Interviewer: What is the target?

Designer: A HigA-family addiction module antidote protein from Bacteroidota, possibly just one domain of it. The site combines its N-terminal stretch with neighbouring helices.

Interviewer: The target sequence is: MTKRLVLHPGLILKEDVLKSNKLTVASAAKLLGVPRIKLLHIVNEKTALTPDLAIRISKVFGGTAAIWLRMQMEYDLQVALANFEEEGVTLKEFEFS

The starting nanobody is: QVQLVESGGGLVQPGGSLRLSCVDSRSLSRFVRMNWYRQAPGKERELVAALFGRSITGYADSVKGRFTISRDNAKNTVYLQMRDLKPEDTAVYYCNLEDYGDPGYNPWGQGTQVTVSS

Computed backbone of the complex, before any changes:
Amino acid sequence: MTKRLVLHPGLILKEDVLKSNKLTVASAAKLLGVPRIKLLHIVNEKTALTPDLAIRISKVFGGTAAIWLRMQMEYDLQVALANFEEEGVTLKEFEFS
Amino acid sequence: QVQLVESGGGLVQPGGSLRLSCVDSRSLSRFVRMNWYRQAPGKERELVAALFGRSITGYADSVKGRFTISRDNAKNTVYLQMRDLKPEDTAVYYCNLEDYGDPGYNPWGQGTQVTVSS
């Protein structure tokens, strides 16, 4: 099975946006109008990037909210798939008529 | 019609080096993931290296430290620099692009053969 590399959008924000532009979490949080700790949890991949934050990031740093949310969705799905496989649950497809 | 074009494969002795290139007819944006996969005879296709955006890279354990992925935005080109090549690196290498701004644009190249043999 081909493994797919999927990264939390917080890593992208930290490395491609903050670090490359020499921004601290504190200064970036001020630019985004959010609490410093909220942004810290995102860039450390502790919490999900929310729609509100995706909008703010897109307006300040570029891209679209949809792009940032798509990255988060793919990350969340990969984690959920790994957990589902570990659980070993067997599900039967519903047959529609 | 849009396609990725790989080049740079060939026959090389163990310990040698090759640089693969992958050219996209579209400009590469910062919200693009470029992937290099390989498929050896009788094996499944495997991810070798990935580049997210401008600088975030990931590598398969089997090539870490020997292969380097990079991009040249001016040429719309992604490179895979392979060093210290081994017979087990023999495969067809494919590039693939995932565009987060255009999810329907997920092209593959036709592949380039790399053969490592004495």

Designer: Numbering runs sequentially along each chain, with no antibody scheme. Mutated residues are the binder's, and their partners are the target's. Every structure and outcome here is a computed prediction, with no laboratory measurement behind it.

Interviewer: Round one puts histidine in place of Gly53 and Ser55, and arginine in place of Ile56, all in CDR2. Gly53 grazes Asp16, Ser55 hydrogen-bonds to it, and Ile56 rests against Leu7, Leu11, Ile12 and Glu15. Is this likely to hurt the interaction?

Designer: Yes, it likely hurts badly, so the start remains the running best. No reliable pose emerges. Arginine may bring an unwelcome charge into a largely hydrophobic patch.

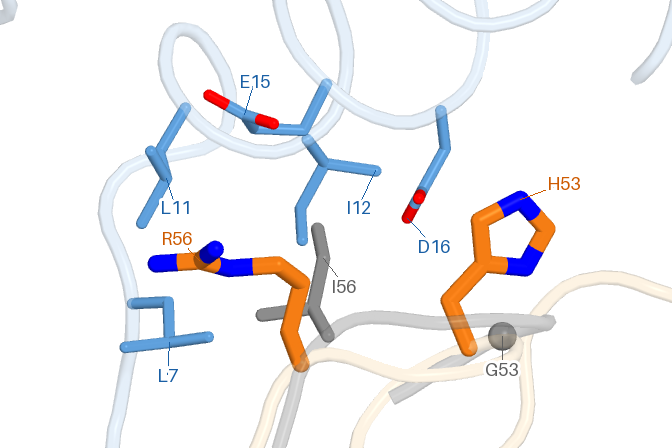
Arginine at 56 and histidine at 53 near target Leu7, Ile12 and Asp16, with old side chains gray, new ones orange and target residues blue. Here and below, any dashes link polar atoms that lie close in one sampled model; some don't hold up in repeat predictions, and the text doesn't count them.

Interviewer: Round two has tyrosine in place of Ser55, Asp16's partner, threonine in place of Gly58, which brushes Leu5, and leucine in place of CDR3's Gly101, which brushes Ile67. Does that reduce the hold?

Designer: Yes, the predicted hold is greatly reduced, and the binder's placement becomes uncertain. All three side chains grow, so crowding is plausible.

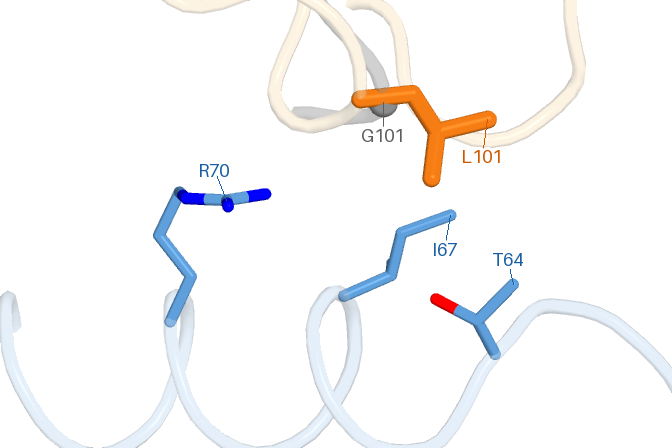
Leucine at 101, laid onto the earlier pose, near target Thr64, Ile67 and Arg70.

Interviewer: Round three brings leucine in place of Arg30, isoleucine in place of Phe31, serine in place of Ile56 and arginine in place of Gly58. In CDR1, Arg30 skims Asp16, Val17 and Phe61, while Phe31 lies against Gly63, Ile67 and Trp68. Ile56 covers the Leu7 patch, and Gly58 grazes Leu5. Should I expect a boost?

Designer: No, expect a steep decline, with no dependable pose. Shrinking Phe31 and Ile56 may weaken two hydrophobic contacts at once.

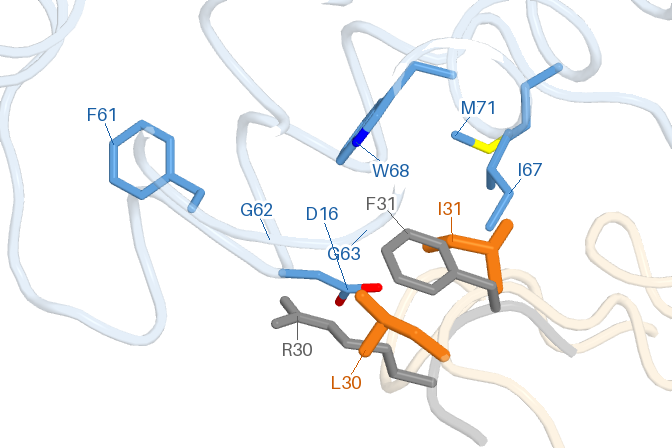
Isoleucine at 31 and leucine at 30 near target Phe61, Ile67 and Trp68.

Interviewer: Round four tries leucine in place of Phe31 and Ile56, both packing residues, tyrosine in place of Gly101, beside Ile67, and serine in place of Arg33. That arginine hydrogen-bonds to Leu5's backbone but sits near the similarly charged Arg4. Would you expect a looser hold?

Designer: Yes, far looser in the prediction, and the docking is unresolved. Leucine preserves hydrophobicity but changes shape, which may matter, though the other mutations could be responsible.

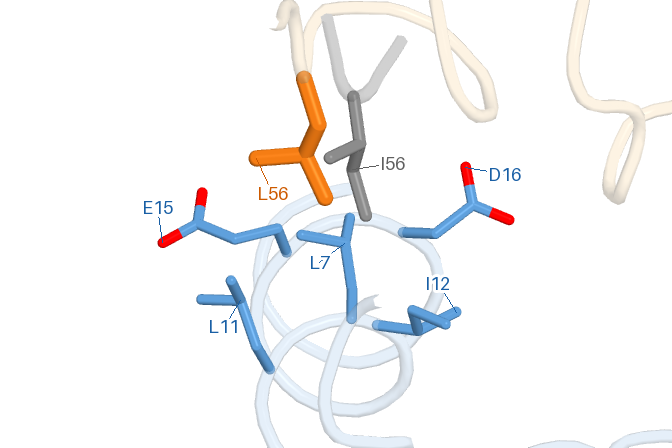
Leucine at 56 near target Leu7, Leu11 and Ile12.

Interviewer: Round five has arginine in place of Phe52, glutamate in place of Arg54, aspartate in place of Gly58 and serine in place of Gly101. Phe52 leans on Leu7; the others lightly touch Asp16, Leu5 and Ile67, respectively. Does it bind less or more avidly than the running best?

Designer: Much less avidly, the prediction says, without settling on a pose. Arginine probably suits Leu7 poorly, and glutamate could repel Asp16.

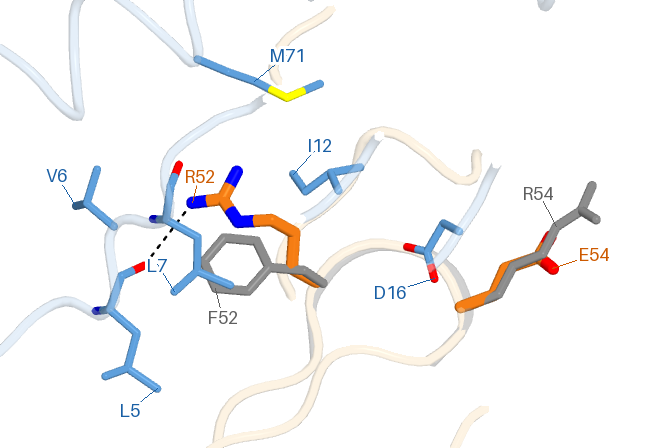
Arginine at 52 and glutamate at 54 near target Leu7 and Asp16.

Interviewer: Round six puts leucine in place of Phe31, isoleucine in place of Phe52 and lysine in place of Ser55, whose partners include Trp68, Leu7 and Asp16, respectively. The effect?

Designer: Negative, and strongly so, as computed. No trustworthy complex forms. Smaller aliphatic groups may not fill the space of the two rings.

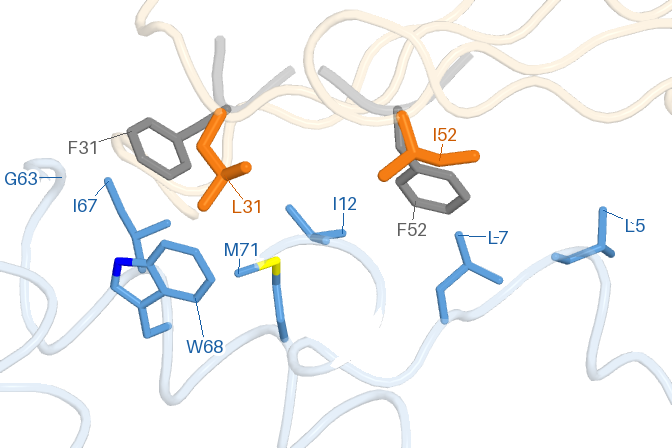
Isoleucine at 52 and leucine at 31 near target Leu7, Ile67 and Trp68.

Interviewer: Round seven uses methionine in place of Phe31, arginine in place of Phe52, threonine in place of Ile56 and tyrosine in place of Gly58. Phe31 meets Trp68, the next two meet Leu7, and Gly58 skims Leu5. Is that likely to hurt?

Designer: Yes, severely, by the prediction, which cannot place the binder reliably. The surface facing Leu7 becomes more polar, a likely handicap.

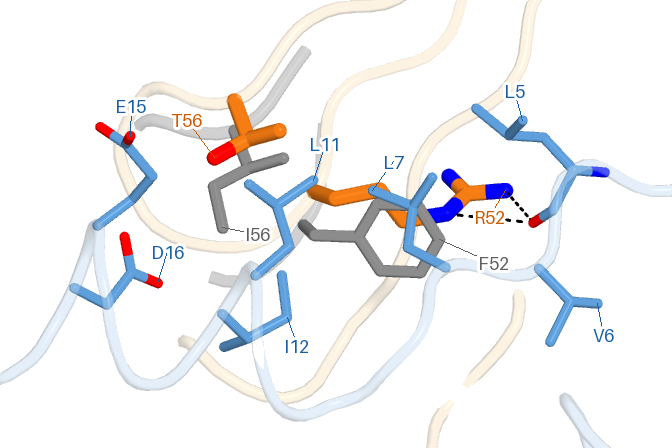
Threonine at 56 and arginine at 52 near target Leu7, Leu11 and Ile12.

Interviewer: Round eight has tryptophan in place of Phe52, asparagine in place of Gly53, and tyrosine in place of Ser55 and Pro103. Phe52 contacts Leu7, Gly53 and Ser55 face Asp16, and CDR3's Pro103 rests on Arg70. Is the hold reduced?

Designer: Yes, the modelled hold is reduced, though less drastically. The pose is still uncertain. Tryptophan keeps an aromatic ring, but the added bulk may crowd CDR2.

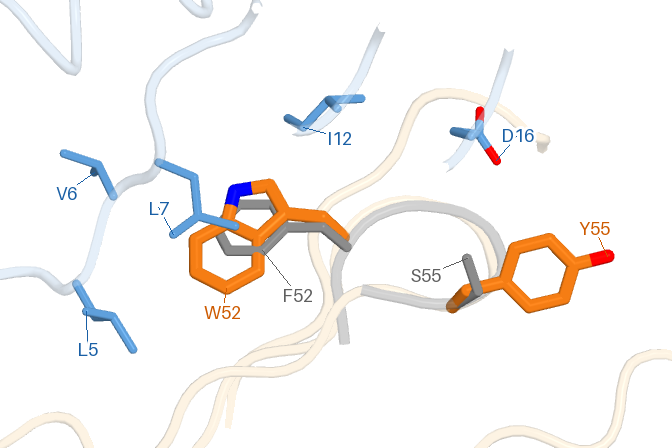
Tryptophan at 52 and tyrosine at 55 near target Leu7 and Asp16.

Interviewer: Round nine brings serine in place of Arg30, phenylalanine in place of Arg54, proline in place of Ile56 and asparagine in place of Gly101. Both arginines graze Asp16, Gly101 grazes Ile67, and Ile56 covers the Leu7 patch. Should binding improve?

Designer: No, expect a large decline and no clear pose. Proline could both reduce packing and distort the backbone.

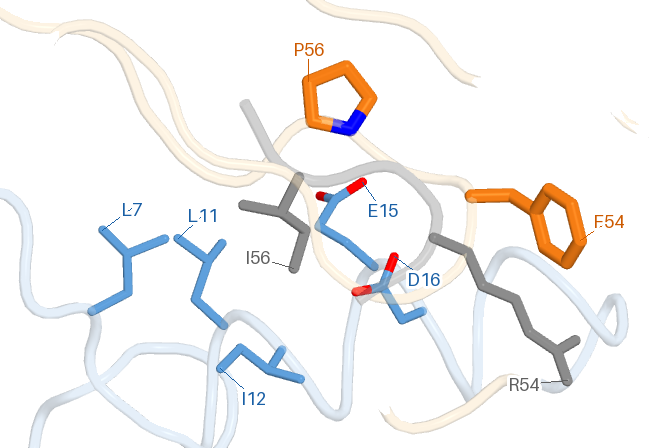
Proline at 56 and phenylalanine at 54 near target Leu7, Ile12 and Asp16.

Interviewer: Round ten has isoleucine in place of Phe52, on Leu7, asparagine in place of Pro103, on Arg70, and serine in place of Tyr100. That CDR3 tyrosine lies along Arg70, Met71 and Glu74, hydrogen-bonding to the last. Would the hold loosen?

Designer: Yes, it is predicted to loosen sharply, leaving the arrangement in doubt. Serine keeps a hydroxyl but probably lacks the reach and surface to replace tyrosine.

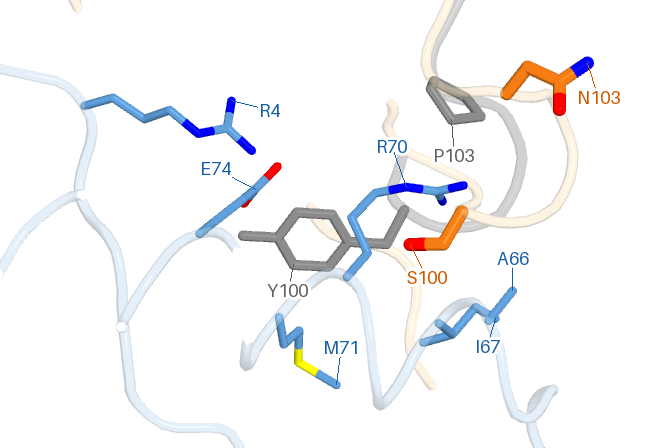
Serine at 100 and asparagine at 103 near target Arg70, Met71 and Glu74.

Interviewer: Round eleven puts histidine in place of Arg33, glutamine in place of Phe52, serine in place of Gly58 and aspartate in place of Pro103. Arg33 and Gly58 touch Leu5, Phe52 touches Leu7, and Pro103 touches Arg70. Less or more avid?

Designer: Far less avid, as modelled, with no convincing pose. Polar replacements for Phe52 and Pro103 may give up useful packing.

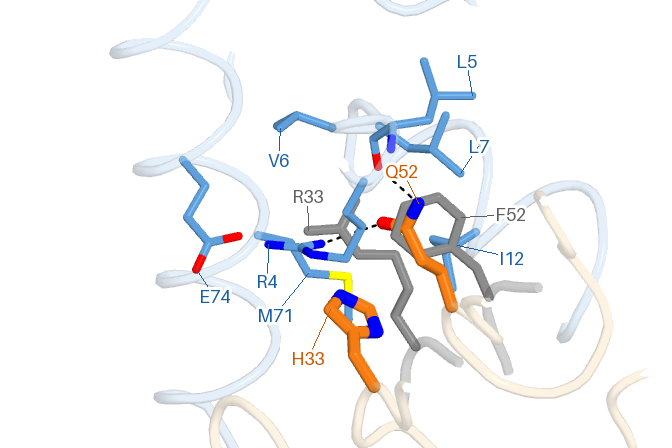
Glutamine at 52 and histidine at 33 near target Arg4, Leu5 and Leu7.

Interviewer: Round twelve has serine in place of Val32, lysine in place of Arg54 and asparagine in place of Glu98. Val32 has no lasting contact, and Arg54 skims Asp16. Glu98, in CDR3, forms a salt bridge with Arg4 but lies near the acidic Glu74. The effect?

Designer: Positive, with a large predicted gain. All three carry forward in the new running best. Lys54 makes a backbone hydrogen bond with Asp16, Asn98 only brushes Arg4, and Ser32 makes no steady contact. The binder's Arg33 gains a salt bridge with Glu74, and its framework Tyr37 hydrogen-bonds to Lys3's backbone. Removing the charge near Glu74 may help, but no mutation is isolated.

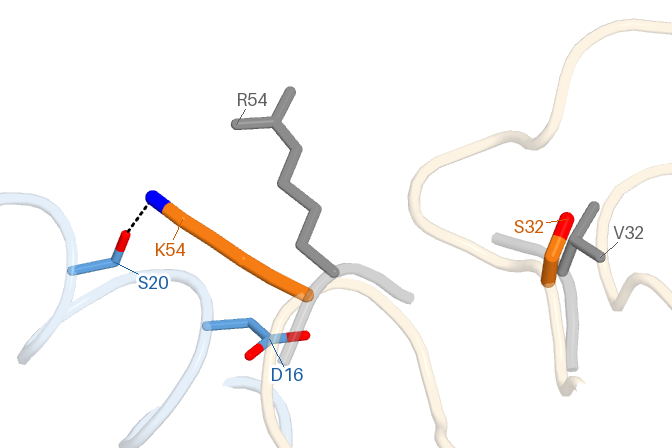
Lysine at 54 and serine at 32, with target Asp16 and Ser20.

Interviewer: Round thirteen tries leucine in place of Phe31 and Phe52, and glycine in place of Thr57, which grazes Leu5. Besides their earlier contacts, both rings now reach Met71, and Phe52 reaches Ile12. Is this likely to hurt?

Designer: Yes, it likely hurts a great deal, and the pose becomes unreliable. Leucines may leave gaps, while glycine may make CDR2 floppier.

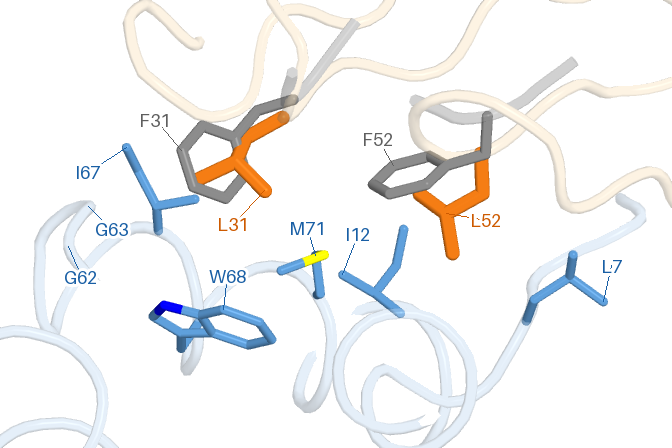
Leucines at 31 and 52 near target Leu7, Trp68 and Met71.

Interviewer: Round fourteen has aspartate in place of Arg33 and Gly104, isoleucine in place of Lys54 and proline in place of Gly101. Arg33 holds Leu5 and Glu74, Lys54 bonds with Asp16, Gly101 skims Ile67 and Arg70, and Gly104 has no regular partner. Does the hold weaken?

Designer: Yes, the computed hold weakens greatly, with no secure placement. Aspartate at 33 could repel Glu74, and proline could bend CDR3.

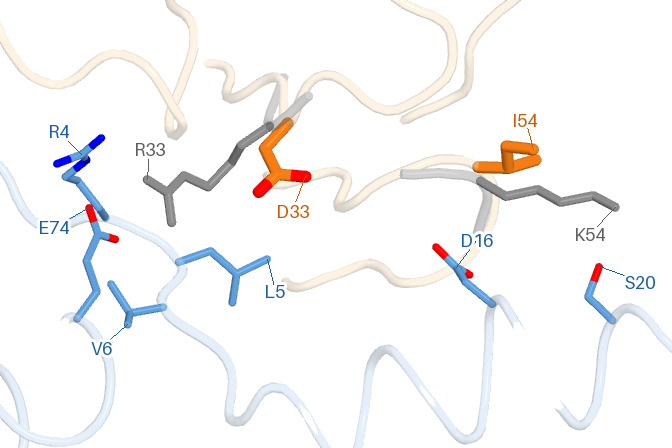
Aspartate at 33 and isoleucine at 54, laid onto the earlier pose, near target Arg4, Asp16 and Glu74.

Interviewer: Round fifteen puts arginine in place of Lys54, Asp16's partner, glutamate in place of Asn98, which brushes Arg4, and aspartate in place of the noncontacting Gly104. Should I expect a boost?

Designer: No, expect a decline. Arg54 hydrogen-bonds to Ser20, and neither acid finds a steady partner. The binder loses Arg33's salt bridge and Tyr37's hydrogen bond. That suggests the reversions at 54 and 98 matter, although Asp104 clouds the comparison.

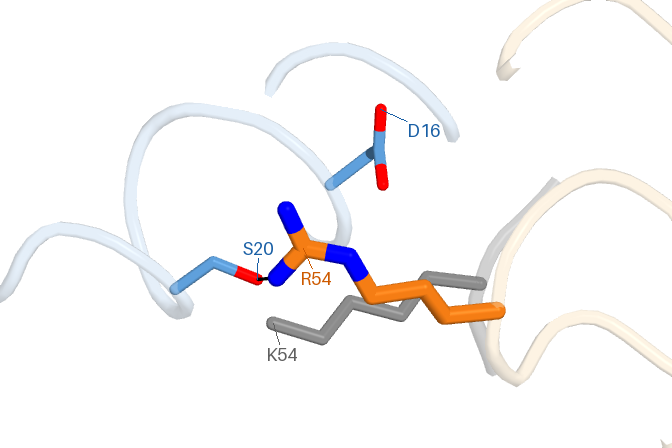
Arginine at 54 with target Asp16 and Ser20.

Interviewer: Round sixteen brings lysine in place of Arg30 and Asn98, valine in place of Ile56 and glutamate in place of Gly101. Arg30 now hydrogen-bonds to Phe61's backbone, and Ile56 reaches Asp16 too. Asn98 grazes Arg4; Gly101 grazes Ile67 and Arg70. Would the hold loosen?

Designer: Yes, it loosens in the prediction. Lys30 loses contact, Val56 keeps the patch but not Asp16, and Glu101 settles against Ile67. Lys98 pairs with Glu74, while the binder's Arg33 loses that bridge and touches Leu7, and its Phe31 leaves Met71. The new salt bridge may merely replace the old.

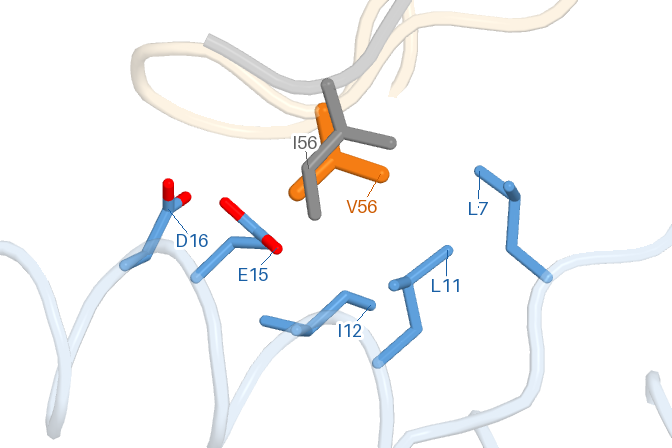
Valine at 56 near target Leu7, Leu11, Ile12 and Glu15.

Interviewer: Round seventeen has phenylalanine in place of Arg30 and Lys54, which bond with Phe61 and Asp16, respectively. It adds threonine in place of the noncontacting Ser32 and alanine in place of Gly101, near Ile67. Less or more avid?

Designer: Less avid, as predicted. Phe30 nestles against Ile12, Asp16, Val17 and Trp68, and Phe54 keeps the backbone bond. Thr32 stays clear, and Ala101 skims Ile67. These contacts don't explain the drop.

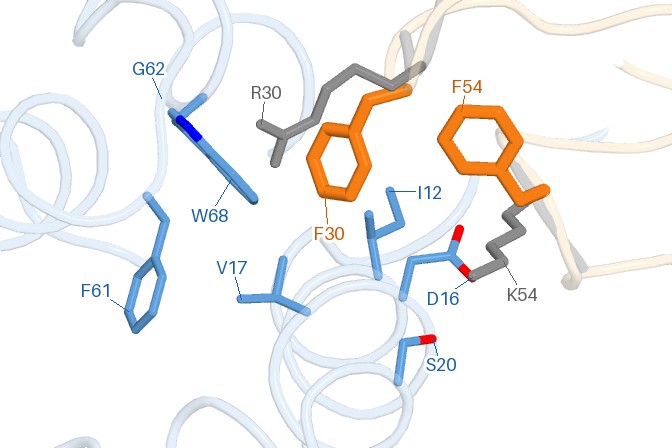
Phenylalanines at 30 and 54 near target Ile12, Asp16, Val17 and Trp68.

Interviewer: Round eighteen uses valine in place of Arg33, histidine in place of Lys54 and tryptophan in place of Tyr100. Arg33 engages Leu5 and Glu74, Lys54 bonds with Asp16, and Tyr100 both packs and hydrogen-bonds at Arg70 and Glu74. The effect?

Designer: Strongly negative, as computed. Val33 loses contact, and His54 only grazes Asp16. Trp100 still covers Arg70, Met71 and Glu74, but without tyrosine's hydrogen bonds. Losing polar links at all three positions may explain it.

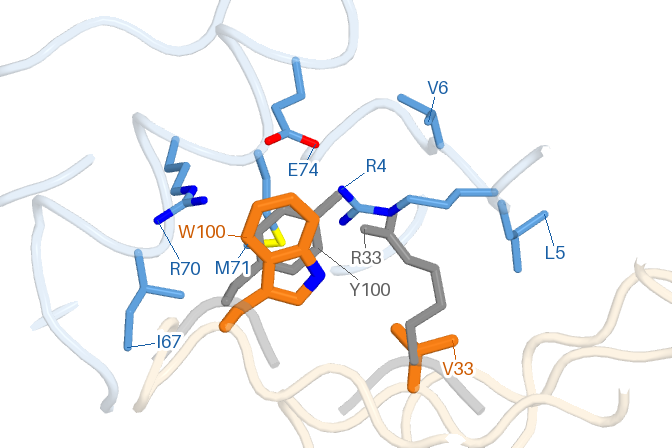
Tryptophan at 100 and valine at 33 near target Leu5, Arg70, Met71 and Glu74.

Interviewer: Round nineteen has isoleucine in place of Leu28 and Arg30, alanine in place of Arg33 and glutamate in place of Gly101. Leu28 has no steady partner, Arg30 bonds to Phe61, Arg33 holds Leu5 and Glu74 near Arg4, and Gly101 skims Ile67 and Arg70. Is this likely to hurt?

Designer: No, it should actually help, and all four carry forward. Ile30 lies against Ile12 and Asp16, and Glu101 against Ile67; Ile28 and Ala33 make no steady contact. The binder's Lys54 and Ser55 engage Asp16 further, though its Phe52 leaves Met71. New packing and less repulsion from Arg4 may outweigh the lost bonds, but credit cannot be divided.

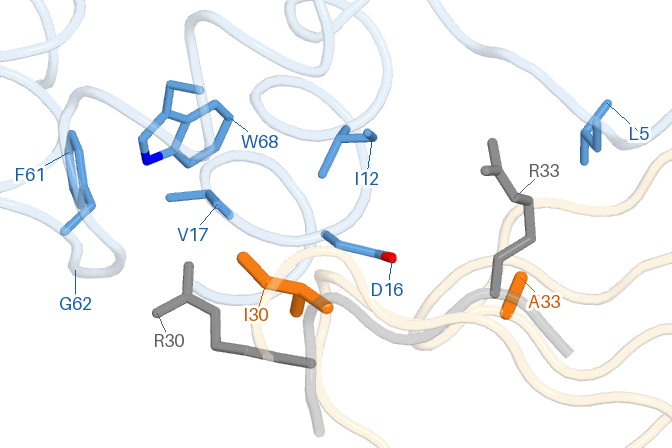
Isoleucine at 30 and alanine at 33, with target Leu5, Ile12 and Asp16.

Interviewer: Which design is best overall?

Designer: This one, combining rounds twelve and nineteen. It is predicted to be far better than the start, with moderate confidence in its interface: QVQLVESGGGLVQPGGSLRLSCVDSRSISIFSAMNWYRQAPGKERELVAALFGKSITGYADSVKGRFTISRDNAKNTVYLQMRDLKPEDTAVYYCNLNDYEDPGYNPWGQGTQVTVSS

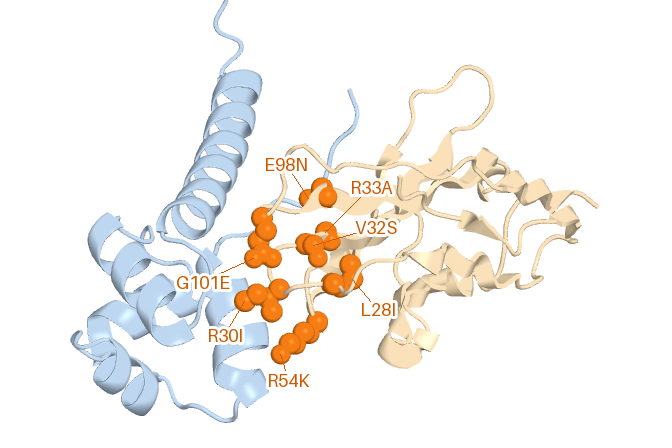
The final complex, target pale blue and binder pale orange, with side chains that differ from the start as orange spheres.

Interviewer: What does this target want from a binder?

Designer: The predictions favor a hydrophobic core: the binder's Phe31 against Ile67, Trp68 and Met71, with its Phe52 and Ile56 over Leu7 and Ile12. They favor Tyr100, whose ring covers Arg70 and Met71 while the residue hydrogen-bonds to Arg4 and Glu74. Around Asp16, they favor small, polar Ser55, with Lys54 and Ile30 alongside. The framework's Tyr37, Leu47 and Trp108 hold the target's N-terminal stretch.

Neutral asparagine at binder position 98 fares better than either charge tried, and Arg33's salt bridge appears dispensable. The predictions disfavor shrinking the core side chains, making them polar, or crowding positions 55 and 58. Since mutations always come in groups, each preference remains an inference.